# Antibody substitutions at the interface with a Chryseobacterium T9SS protein

The target is a T9SS type A sorting domain-containing protein from Chryseobacterium, possibly a single domain of it.

Target sequence: MPPGEANQEKATFNVFPNPVAKGNTLYFNRAQGYELYDMSGKLTKKEKNALTIPTSELSSGIYVMKTTDGYTKRIIVK

Starting antibody Fv, numbered sequentially along each chain: VH: EVQLVESGGGLVQPGGSLRLSCAASGFTSSTYWDHWVRQAPGKGLEWVAAIFSDGSLIYYADSVKGRFTISADTSKNTAYLQMNSLRAEDTAVYYCSRIILGEARVVWGQGTLVTVSS VL: DIQMTQSPSSLSASVGDRVTITCRASQDIDNNLAWYQQKPGKAPKLLIYSASSLQSGVPSRFSGSRSGTDFTLTISSLQPEDFATYYCQQTYSESFTFGQGTKVEIK

Folding the sequences together gives this model.
Amino acid sequence: MPPGEANQEKATFNVFPNPVAKGNTLYFNRAQGYELYDMSGKLTKKEKNALTIPTSELSSGIYVMKTTDGYTKRIIVK
Amino acid sequence: EVQLVESGGGLVQPGGSLRLSCAASGFTSSTYWDHWVRQAPGKGLEWVAAIFSDGSLIYYADSVKGRFTISADTSKNTAYLQMNSLRAEDTAVYYCSRIILGEARVVWGQGTLVTVSS
Amino acid sequence: DIQMTQSPSSLSASVGDRVTITCRASQDIDNNLAWYQQKPGKAPKLLIYSASSLQSGVPSRFSGSRSGTDFTLTISSLQPEDFATYYCQQTYSESFTFGQGTKVEIK
Repeated sequence: MPPGEANQEKATFNVFPNPVAKGNTLYFNRAQGYELYDMSGKLTKKEKNALTIPTSELSSGIYVMKTTDGYTKRIIVK
Repeated sequence: EVQLVESGGGLVQPGGSLRLSCAASGFTSSTYWDHWVRQAPGKGLEWVAAIFSDGSLIYYADSVKGRFTISADTSKNTAYLQMNSLRAEDTAVYYCSRIILGEARVVWGQGTLVTVSS
Repeated sequence: DIQMTQSPSSLSASVGDRVTITCRASQDIDNNLAWYQQKPGKAPKLLIYSASSLQSGVPSRFSGSRSGTDFTLTISSLQPEDFATYYCQQTYSESFTFGQGTKVEIK
């Protein structure tokens, strides 16, 4: 989609690799704002717009990522 | 004031079915986990199932996989636990709990008793 | 599945005592550990999350710590309202396993 326009049927947002080895970087298939929560509900990372998430300071475990355009993704940091 | 209220417990024969409900009220967040946790009489807590608020992530304990189904109706603020092929070892008080994302806050219901007995 | 082994199974203590409860994970779970308190006939109450983070509204006499796969809940000065059963729970994997519990009784 050209800048400035949203397409409701645009390709699914993806993040990879998932699982990710702790210390490696997660990559988005397109830029997104996100919030990353651990399973206790604690917010662990938040960015307004990003193409990546570094994991070196995250505990290993399961996280839930919410994006600003409404995707929810399960993230596993090993 | 936030509140979770379980209902649907009762006496059922082995092999029977029962559906539990967890009605939520007073919550303003749309982002949360709902869990079912059970406790057999005189025993410890056992996690049973979890569902993310949008229904996209669902997990079960091995002891209930294939027999229990967790679901949610966000328009009614209610989570459900469908329990099929019930066994005596499923006898427990069933609690629902909600983990509110961003708050690291957990709310519990009062529990509902399920008794599986001939 | 990750097994969580609590010790002791029960203990007797007096008001004012320092109480220590341990929980061992069967594998590395990093800081993905919660502590709960449960009184008879009541739902559990979250005390500690992420191994050492104190939940809002929980008295500061409660604390949590981690050394490798060993986790400790400490009550620095036991109060009458602290007589209860305490559970750890791992939140590392989708099995969310609880420990078997530790009952703290009045001496």

All structures and effects described here come from comparing computed models of the complex, and none has been measured.

## The light-chain CDR3 loop

The first candidate changes light-chain Tyr92 to Ser and Glu94 to Asp. Predicted binding is reduced. In the starting design, Tyr92 rests against target Ser60 and Gly61, while Glu94 lies against target Ile62 and forms a salt bridge with target Arg74. The candidate cannot be placed reliably on the target, so its contacts are unknown. Shortening both side chains may give up these interactions without replacing them. The starting design remains the baseline for comparison.

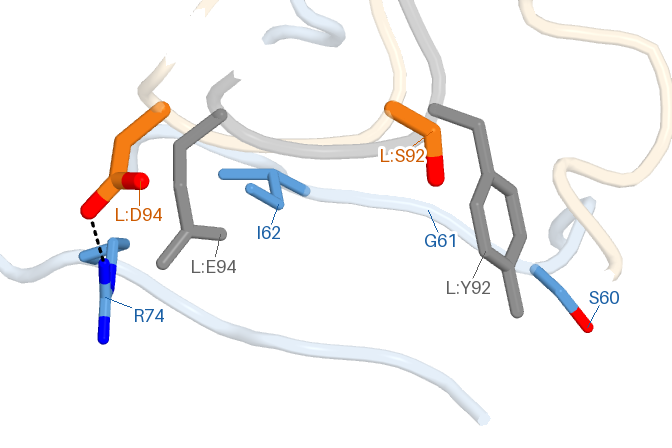
Light-chain Tyr92 to Ser and Glu94 to Asp near target Ser60, Gly61, Ile62 and Arg74, with old side chains gray, new ones orange and target residues blue. Only one of the repeated predictions is pictured each time, with dashes for its possible hydrogen bonds; only those that persist from model to model count as bonds in the text.

The next candidate changes light-chain Tyr92 to Gly and Glu94 to Pro, and is predicted to bind more tightly. Gly92 gives up the tyrosine's packing but makes a backbone-to-backbone hydrogen bond with target Ile62. Pro94 keeps the contact with Ile62, though the salt bridge to Arg74 is gone. Light-chain Ser93 and heavy-chain Tyr59 now also meet Ile62, while heavy-chain Asp54 loses its hydrogen bond to target Thr72 and light-chain Asp30 stops packing against target Ser60.

Glycine allows unusual backbone angles and proline restricts them, so together they may shape the loop to lie along the target strand. Their separate contributions are unknown. Both are carried into the new baseline.

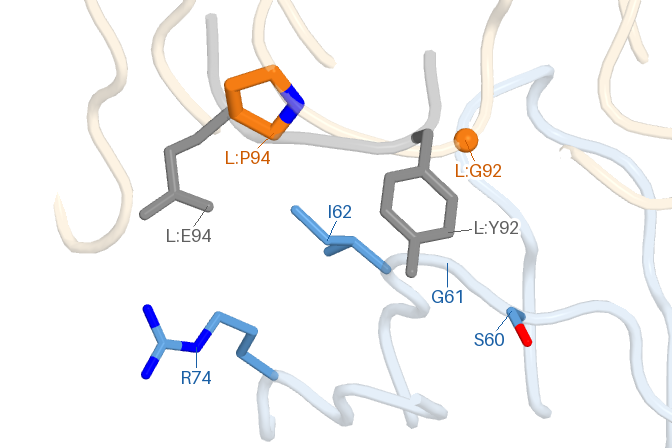
Light-chain Tyr92 to Gly and Glu94 to Pro, with target Ser60, Gly61, Ile62 and Arg74.

## Heavy-chain CDR2 and the surrounding loops

Changing heavy-chain Phe52 to Asn and Ile99 to Arg is predicted to impair binding severely. In the baseline, Phe52 covers target Val64 and Thr72, and Ile99, in CDR3, sits against target Ser40. No dependable model of the new complex emerges. Replacing two nonpolar contact residues with a polar and a charged one plausibly costs packing, though either could be the main cause. Neither is kept.

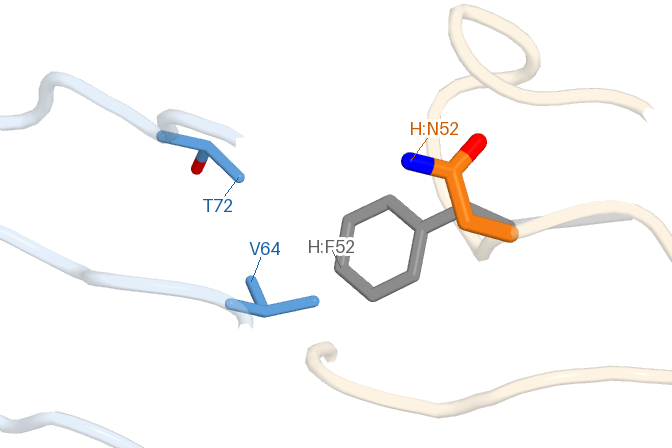
Heavy-chain Phe52 to Asn, overlaid on the earlier design's pose, with target Val64 and Thr72.

With heavy-chain Tyr59 changed to Trp and light-chain Asn32 to Leu, the antibody is predicted to bind more weakly. Tyr59 packs against target Ile62 in the baseline, and Asn32 hydrogen-bonds to the backbone of target Ser60. Leucine's side chain cannot make that bond, and tryptophan needs more room than tyrosine. These are only possible explanations, because the candidate's position on the target is uncertain. The baseline stands.

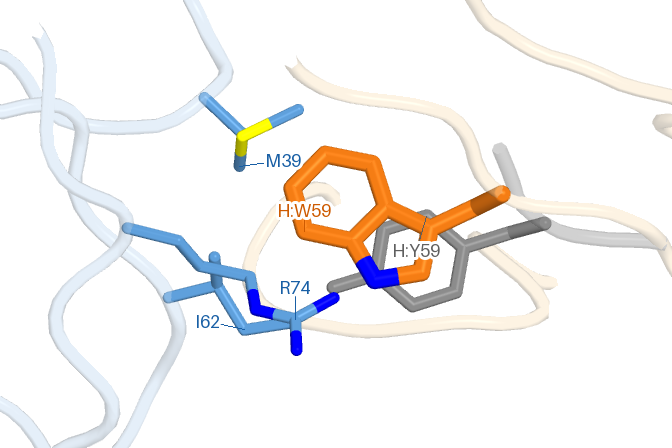
Heavy-chain Tyr59 to Trp, with target Met39, Ile62 and Arg74.

A single substitution, heavy-chain Leu57 to Phe, is predicted to improve binding greatly. The baseline leucine touches target Arg74, whereas phenylalanine reaches both Lys73 and Arg74 on that strand. Although these residues are charged, their long side chains offer hydrocarbon surface, and arginine's flat tip can also stack against an aromatic ring. Broader coverage of this strand probably explains the gain. Phe57 joins the baseline.

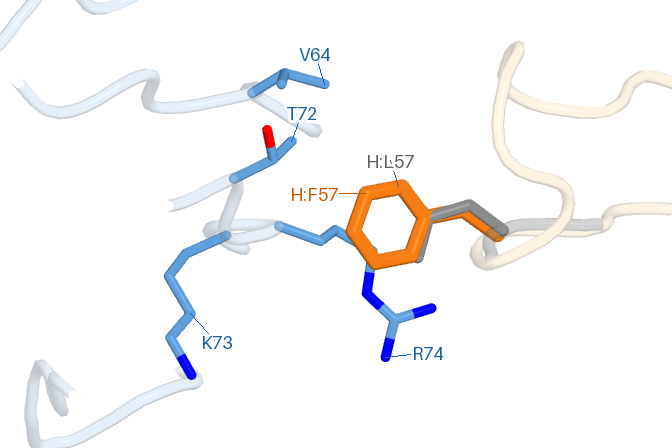
Heavy-chain Leu57 to Phe, with target Val64, Thr72, Lys73 and Arg74.

## The CDR1 loops and the edge of heavy-chain CDR3

Light-chain Asp30 to Leu sharply reduces predicted binding. Both residues pack against target Ser59, so the immediate contacts do not explain the loss. The starting design offers a clue, since there Asp30 forms a salt bridge with target Lys22 and a hydrogen bond to the Ser60 backbone. Leucine can do neither and may be poorly suited to such polar surroundings. Asp30 stays.

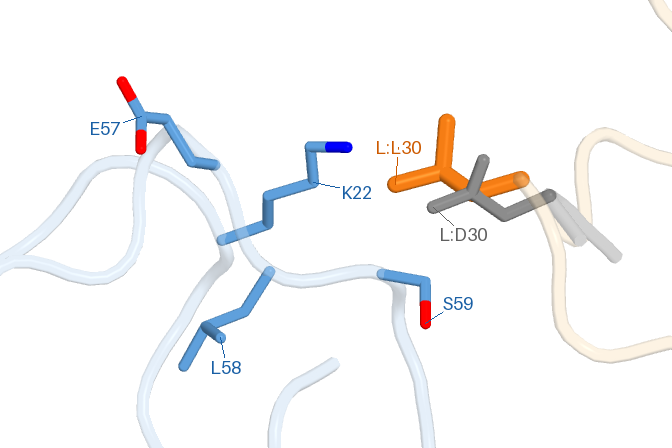
Light-chain Asp30 to Leu, with target Lys22, Glu57, Leu58 and Ser59.

Predicted binding is improved when heavy-chain Thr31 and light-chain Asn31 both change to Asp. On the heavy chain, the threonine's hydrogen bond to target Lys66 becomes a salt bridge, and packing against the lysine is preserved. On the light chain, Asn31 has no consistent contact, and its replacement only grazes target Ser59. The new charge pair is the more obvious explanation, but this candidate does not separate the two effects. Both aspartates enter the baseline.

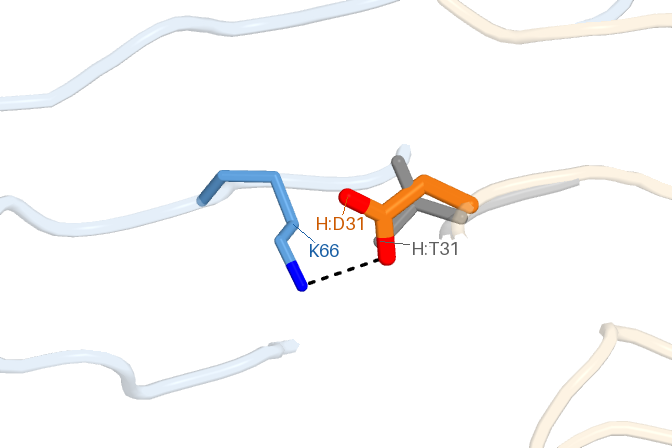
Heavy-chain Thr31 to Asp, with target Lys66.

The candidate with heavy-chain Gly102 changed to Ser is predicted to bind more weakly. The backbone hydrogen bond between this CDR3 position and target Gly41 survives, and serine adds contact with target Tyr37. The contacts alone therefore do not account for the result. The loop may rely on a conformation that glycine adopts more easily, and Gly102 is retained.

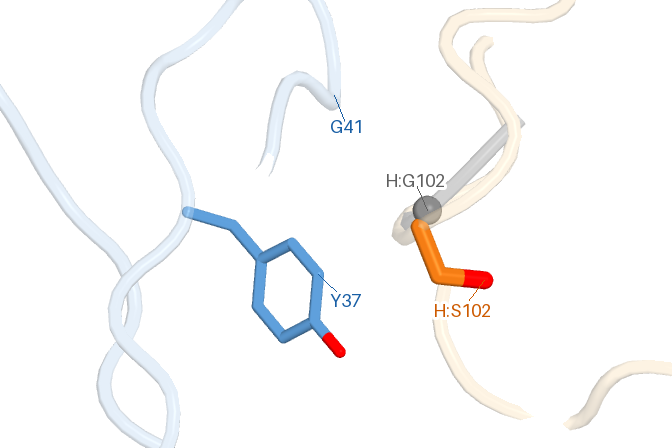
Heavy-chain Gly102 to Ser, with target Tyr37 and Gly41.

Light-chain Asn32 to Gln leaves predicted binding essentially unchanged. In the current baseline, Asn32 only brushes target Asp38, Ser59 and Ser60. The longer glutamine settles against Ser59, but this exchange of one amide for another at a lightly engaged position brings no clear benefit. The baseline keeps Asn32.

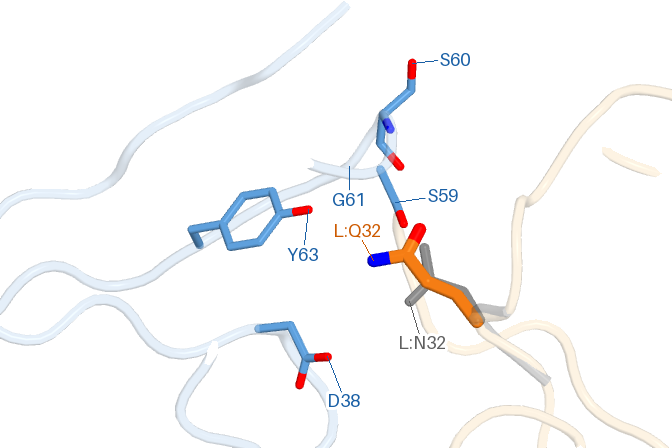
Light-chain Asn32 to Gln, with target Asp38, Ser59, Ser60, Gly61 and Tyr63.

Changing light-chain Asp30 to Ser and light-chain Asp31 back to Asn is predicted to impair binding. In this baseline, Asp30 forms a salt bridge with target Lys22, hydrogen-bonds to Ser59 and the Ser60 backbone, and packs against Ser59. Serine preserves only the interactions with Ser59. Position 31 skims Ser59 with either side chain. The lost bonds at position 30 are a likely cause, although the loop also gives up a second negative charge. Both aspartates remain.

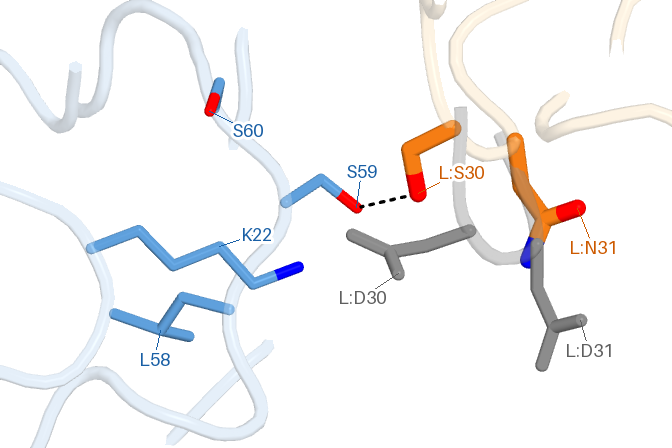
Light-chain Asp30 to Ser and Asp31 to Asn, with target Lys22, Leu58, Ser59 and Ser60.

## The CDR3 loops and their neighbors

Heavy-chain Leu101 to Phe causes a large drop in predicted binding. Both side chains pack against target Tyr37 and Val64, and heavy-chain Phe57 even gains contact with Val64, so no missing interaction explains the drop. The rigid ring may fit this spot less well than branched leucine does. The same substitution that is favored at heavy-chain position 57 is thus disfavored here, and Leu101 stays.

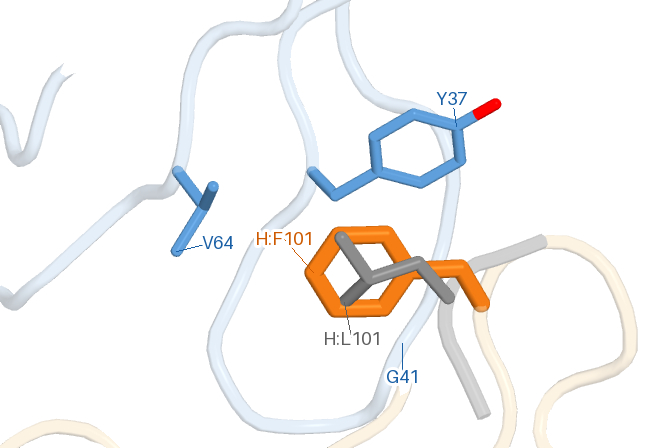
Heavy-chain Leu101 to Phe, with target Tyr37, Gly41 and Val64.

A candidate combining heavy-chain Leu101 to Pro with light-chain Asp31 to Trp is predicted to bind much more weakly. Its arrangement on the target is too uncertain to assign contacts. Proline could lose the leucine's reach to target Tyr37 and Val64 while constraining the backbone next to Gly102. Tryptophan also adds considerable bulk where aspartate only grazes target Ser59. Neither substitution is adopted.

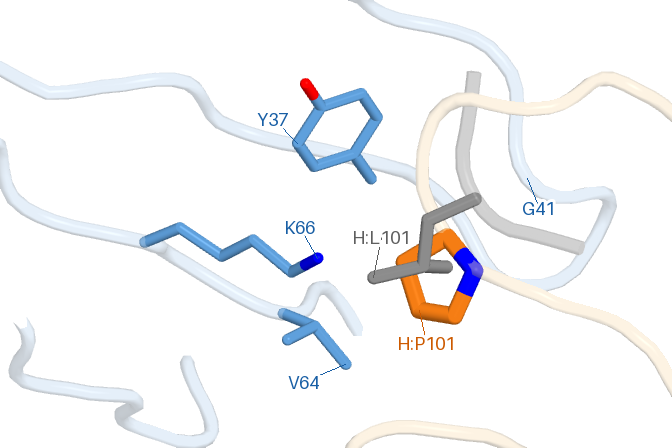
Heavy-chain Leu101 to Pro, with target Tyr37, Gly41, Val64 and Lys66.

Heavy-chain Asp31 to Glu, together with light-chain Gly92 to Val, greatly reduces predicted binding. Glutamate keeps the packing and salt bridge with target Lys66, and valine keeps the backbone hydrogen bond with target Ile62. The visible loss is next door, where light-chain Ser93 no longer rests on Ile62. A branched side chain at position 92 may shift the loop, though a cost from the longer glutamate cannot be excluded. The baseline is unchanged.

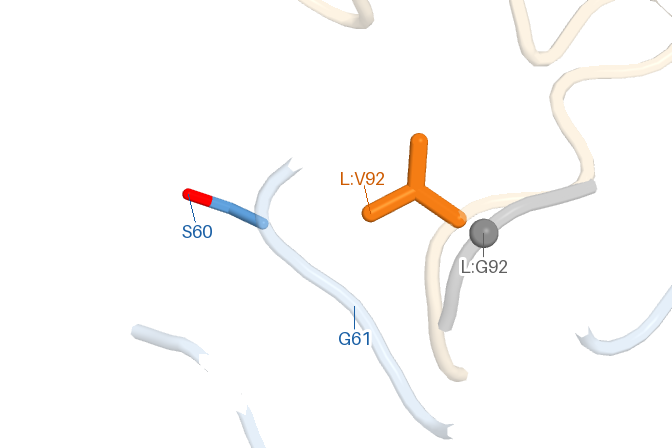
Light-chain Gly92 to Val, with target Ser60 and Gly61.

On its own, light-chain Ser93 to Asp is predicted to impair binding severely. Serine packs against target Ile62, whereas aspartate makes no consistent target contact, and neighboring Gly92 loses its backbone hydrogen bond to Ile62. A charged group that favors water is probably a poor partner for isoleucine and may draw this stretch of the loop away from the strand. Ser93 is kept.

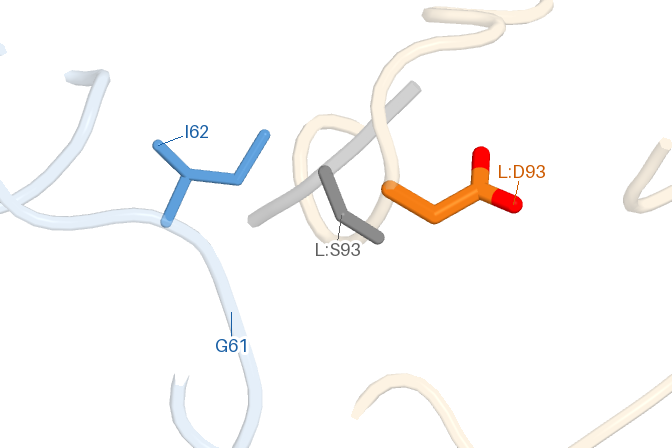
Light-chain Ser93 to Asp, with target Gly61 and Ile62.

Predicted binding falls steeply when heavy-chain Leu101 changes to Arg and light-chain Asp31 to Gly. The complex cannot be modelled with confidence. Arginine would bring a long, charged side chain to the place where leucine meets target Tyr37 and Val64, and glycine removes a side chain with only a faint contact to target Ser59. The result fits a preference for leucine at position 101, without isolating it. Both substitutions are discarded.

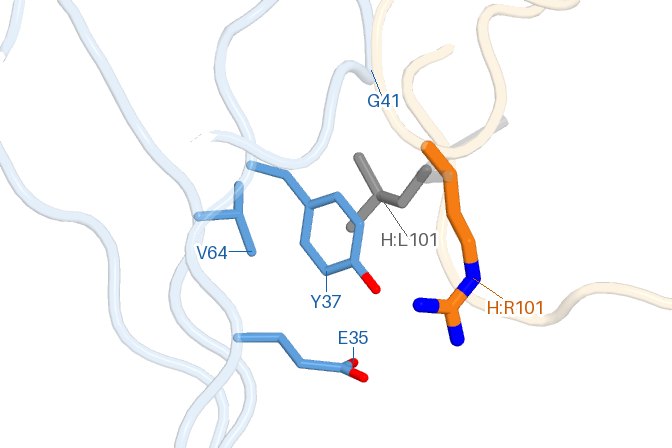
Heavy-chain Leu101 to Arg, overlaid on the earlier design's pose, with target Glu35, Tyr37, Gly41 and Val64.

Light-chain Asp31 to His and Gly92 to Leu yield a candidate that is predicted to bind more weakly. Histidine loses the faint contact with target Ser59. Leu92 packs against target Ser60 and Gly61, as the original tyrosine does, but lacks the backbone hydrogen bond to Ile62. Light-chain Ser93 also leaves Ile62, and light-chain Asp30 loses its salt bridge with target Lys22. The added packing seems not to repay these disturbances to both loops, so the baseline stands.

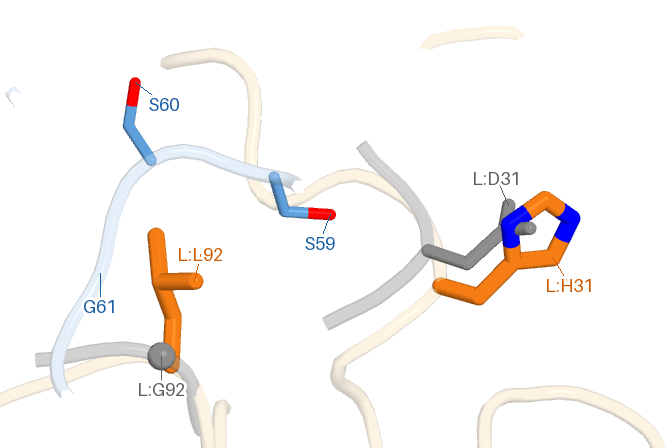
Light-chain Gly92 to Leu and Asp31 to His, with target Ser59, Ser60 and Gly61.

## Heavy-chain CDR2 and light-chain CDR1

Changing heavy-chain Tyr59 to Asn and light-chain Asp30 to Gln strongly reduces predicted binding. In the baseline, Tyr59 both packs against target Ile62 and hydrogen-bonds to target Arg74, which the short asparagine is unlikely to manage. Glutamine can form hydrogen bonds but lacks the charge that pairs Asp30 with target Lys22. With no reliable placement for the candidate, either loss remains a possible cause, and neither substitution is retained.

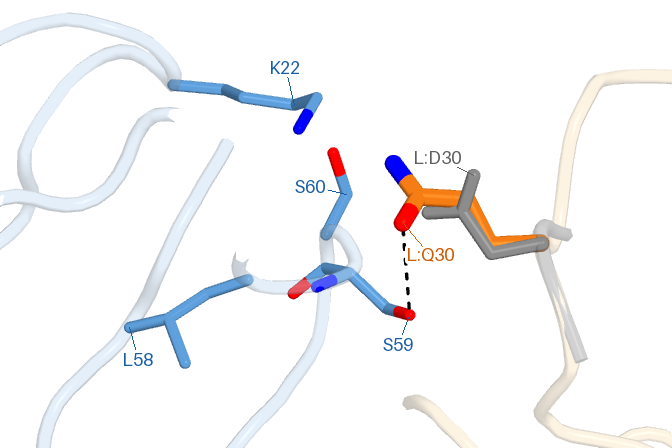
Light-chain Asp30 to Gln, with target Lys22, Leu58, Ser59 and Ser60.

## The whole interface

The best design carries heavy-chain Thr31 to Asp and Leu57 to Phe, along with light-chain Asn31 to Asp, Tyr92 to Gly and Glu94 to Pro. It is predicted to bind much more tightly than the starting antibody, and its interface is modelled with confidence.

Final sequences: VH: EVQLVESGGGLVQPGGSLRLSCAASGFTSSDYWDHWVRQAPGKGLEWVAAIFSDGSFIYYADSVKGRFTISADTSKNTAYLQMNSLRAEDTAVYYCSRIILGEARVVWGQGTLVTVSS VL: DIQMTQSPSSLSASVGDRVTITCRASQDIDDNLAWYQQKPGKAPKLLIYSASSLQSGVPSRFSGSRSGTDFTLTISSLQPEDFATYYCQQTGSPSFTFGQGTKVEIK

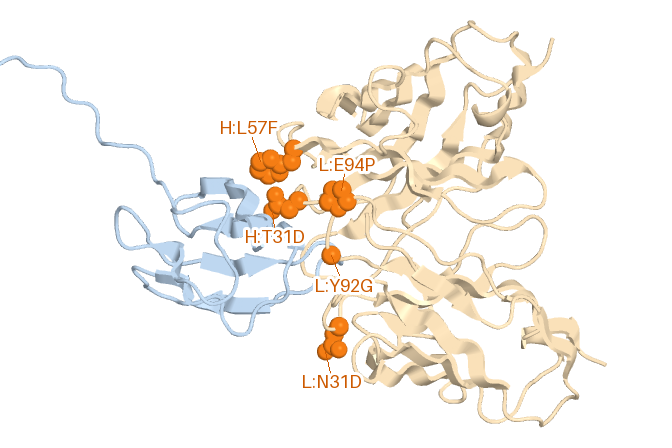
The final complex, with the target pale blue, the antibody pale orange and side chains that differ from the start shown as orange spheres.

Across the target's strands, the predictions favor well-fitted aromatic and aliphatic side chains. Heavy-chain Phe57 covers target Thr72, Lys73 and Arg74, Phe52 meets Val64 and Thr72, and Tyr59 links Ile62 with Arg74. Heavy-chain Leu101 suits target Tyr37 and Val64, where phenylalanine fares much worse. Heavy-chain Trp33 and light-chain Phe96 pack against target Met39, though neither is varied here, and heavy-chain Ile99 rests on Ser40.

The predictions also favor close backbone pairing, with heavy-chain Gly102 bonded to target Gly41 and light-chain Gly92 to target Ile62, supported by Ser93 and Pro94. They favor aspartate opposite the target's lysines, with light-chain Asp30 facing Lys22 and the Ser59–Ser60 loop, and heavy-chain Asp31 facing Lys66, although the latter is only ever changed alongside another position.

The changes to avoid, on this computed evidence, are adding side chains at those two glycines, placing aspartate at light-chain position 93 beside target Ile62, removing the charge at light-chain position 30, and replacing heavy-chain Leu101 with a bulkier residue.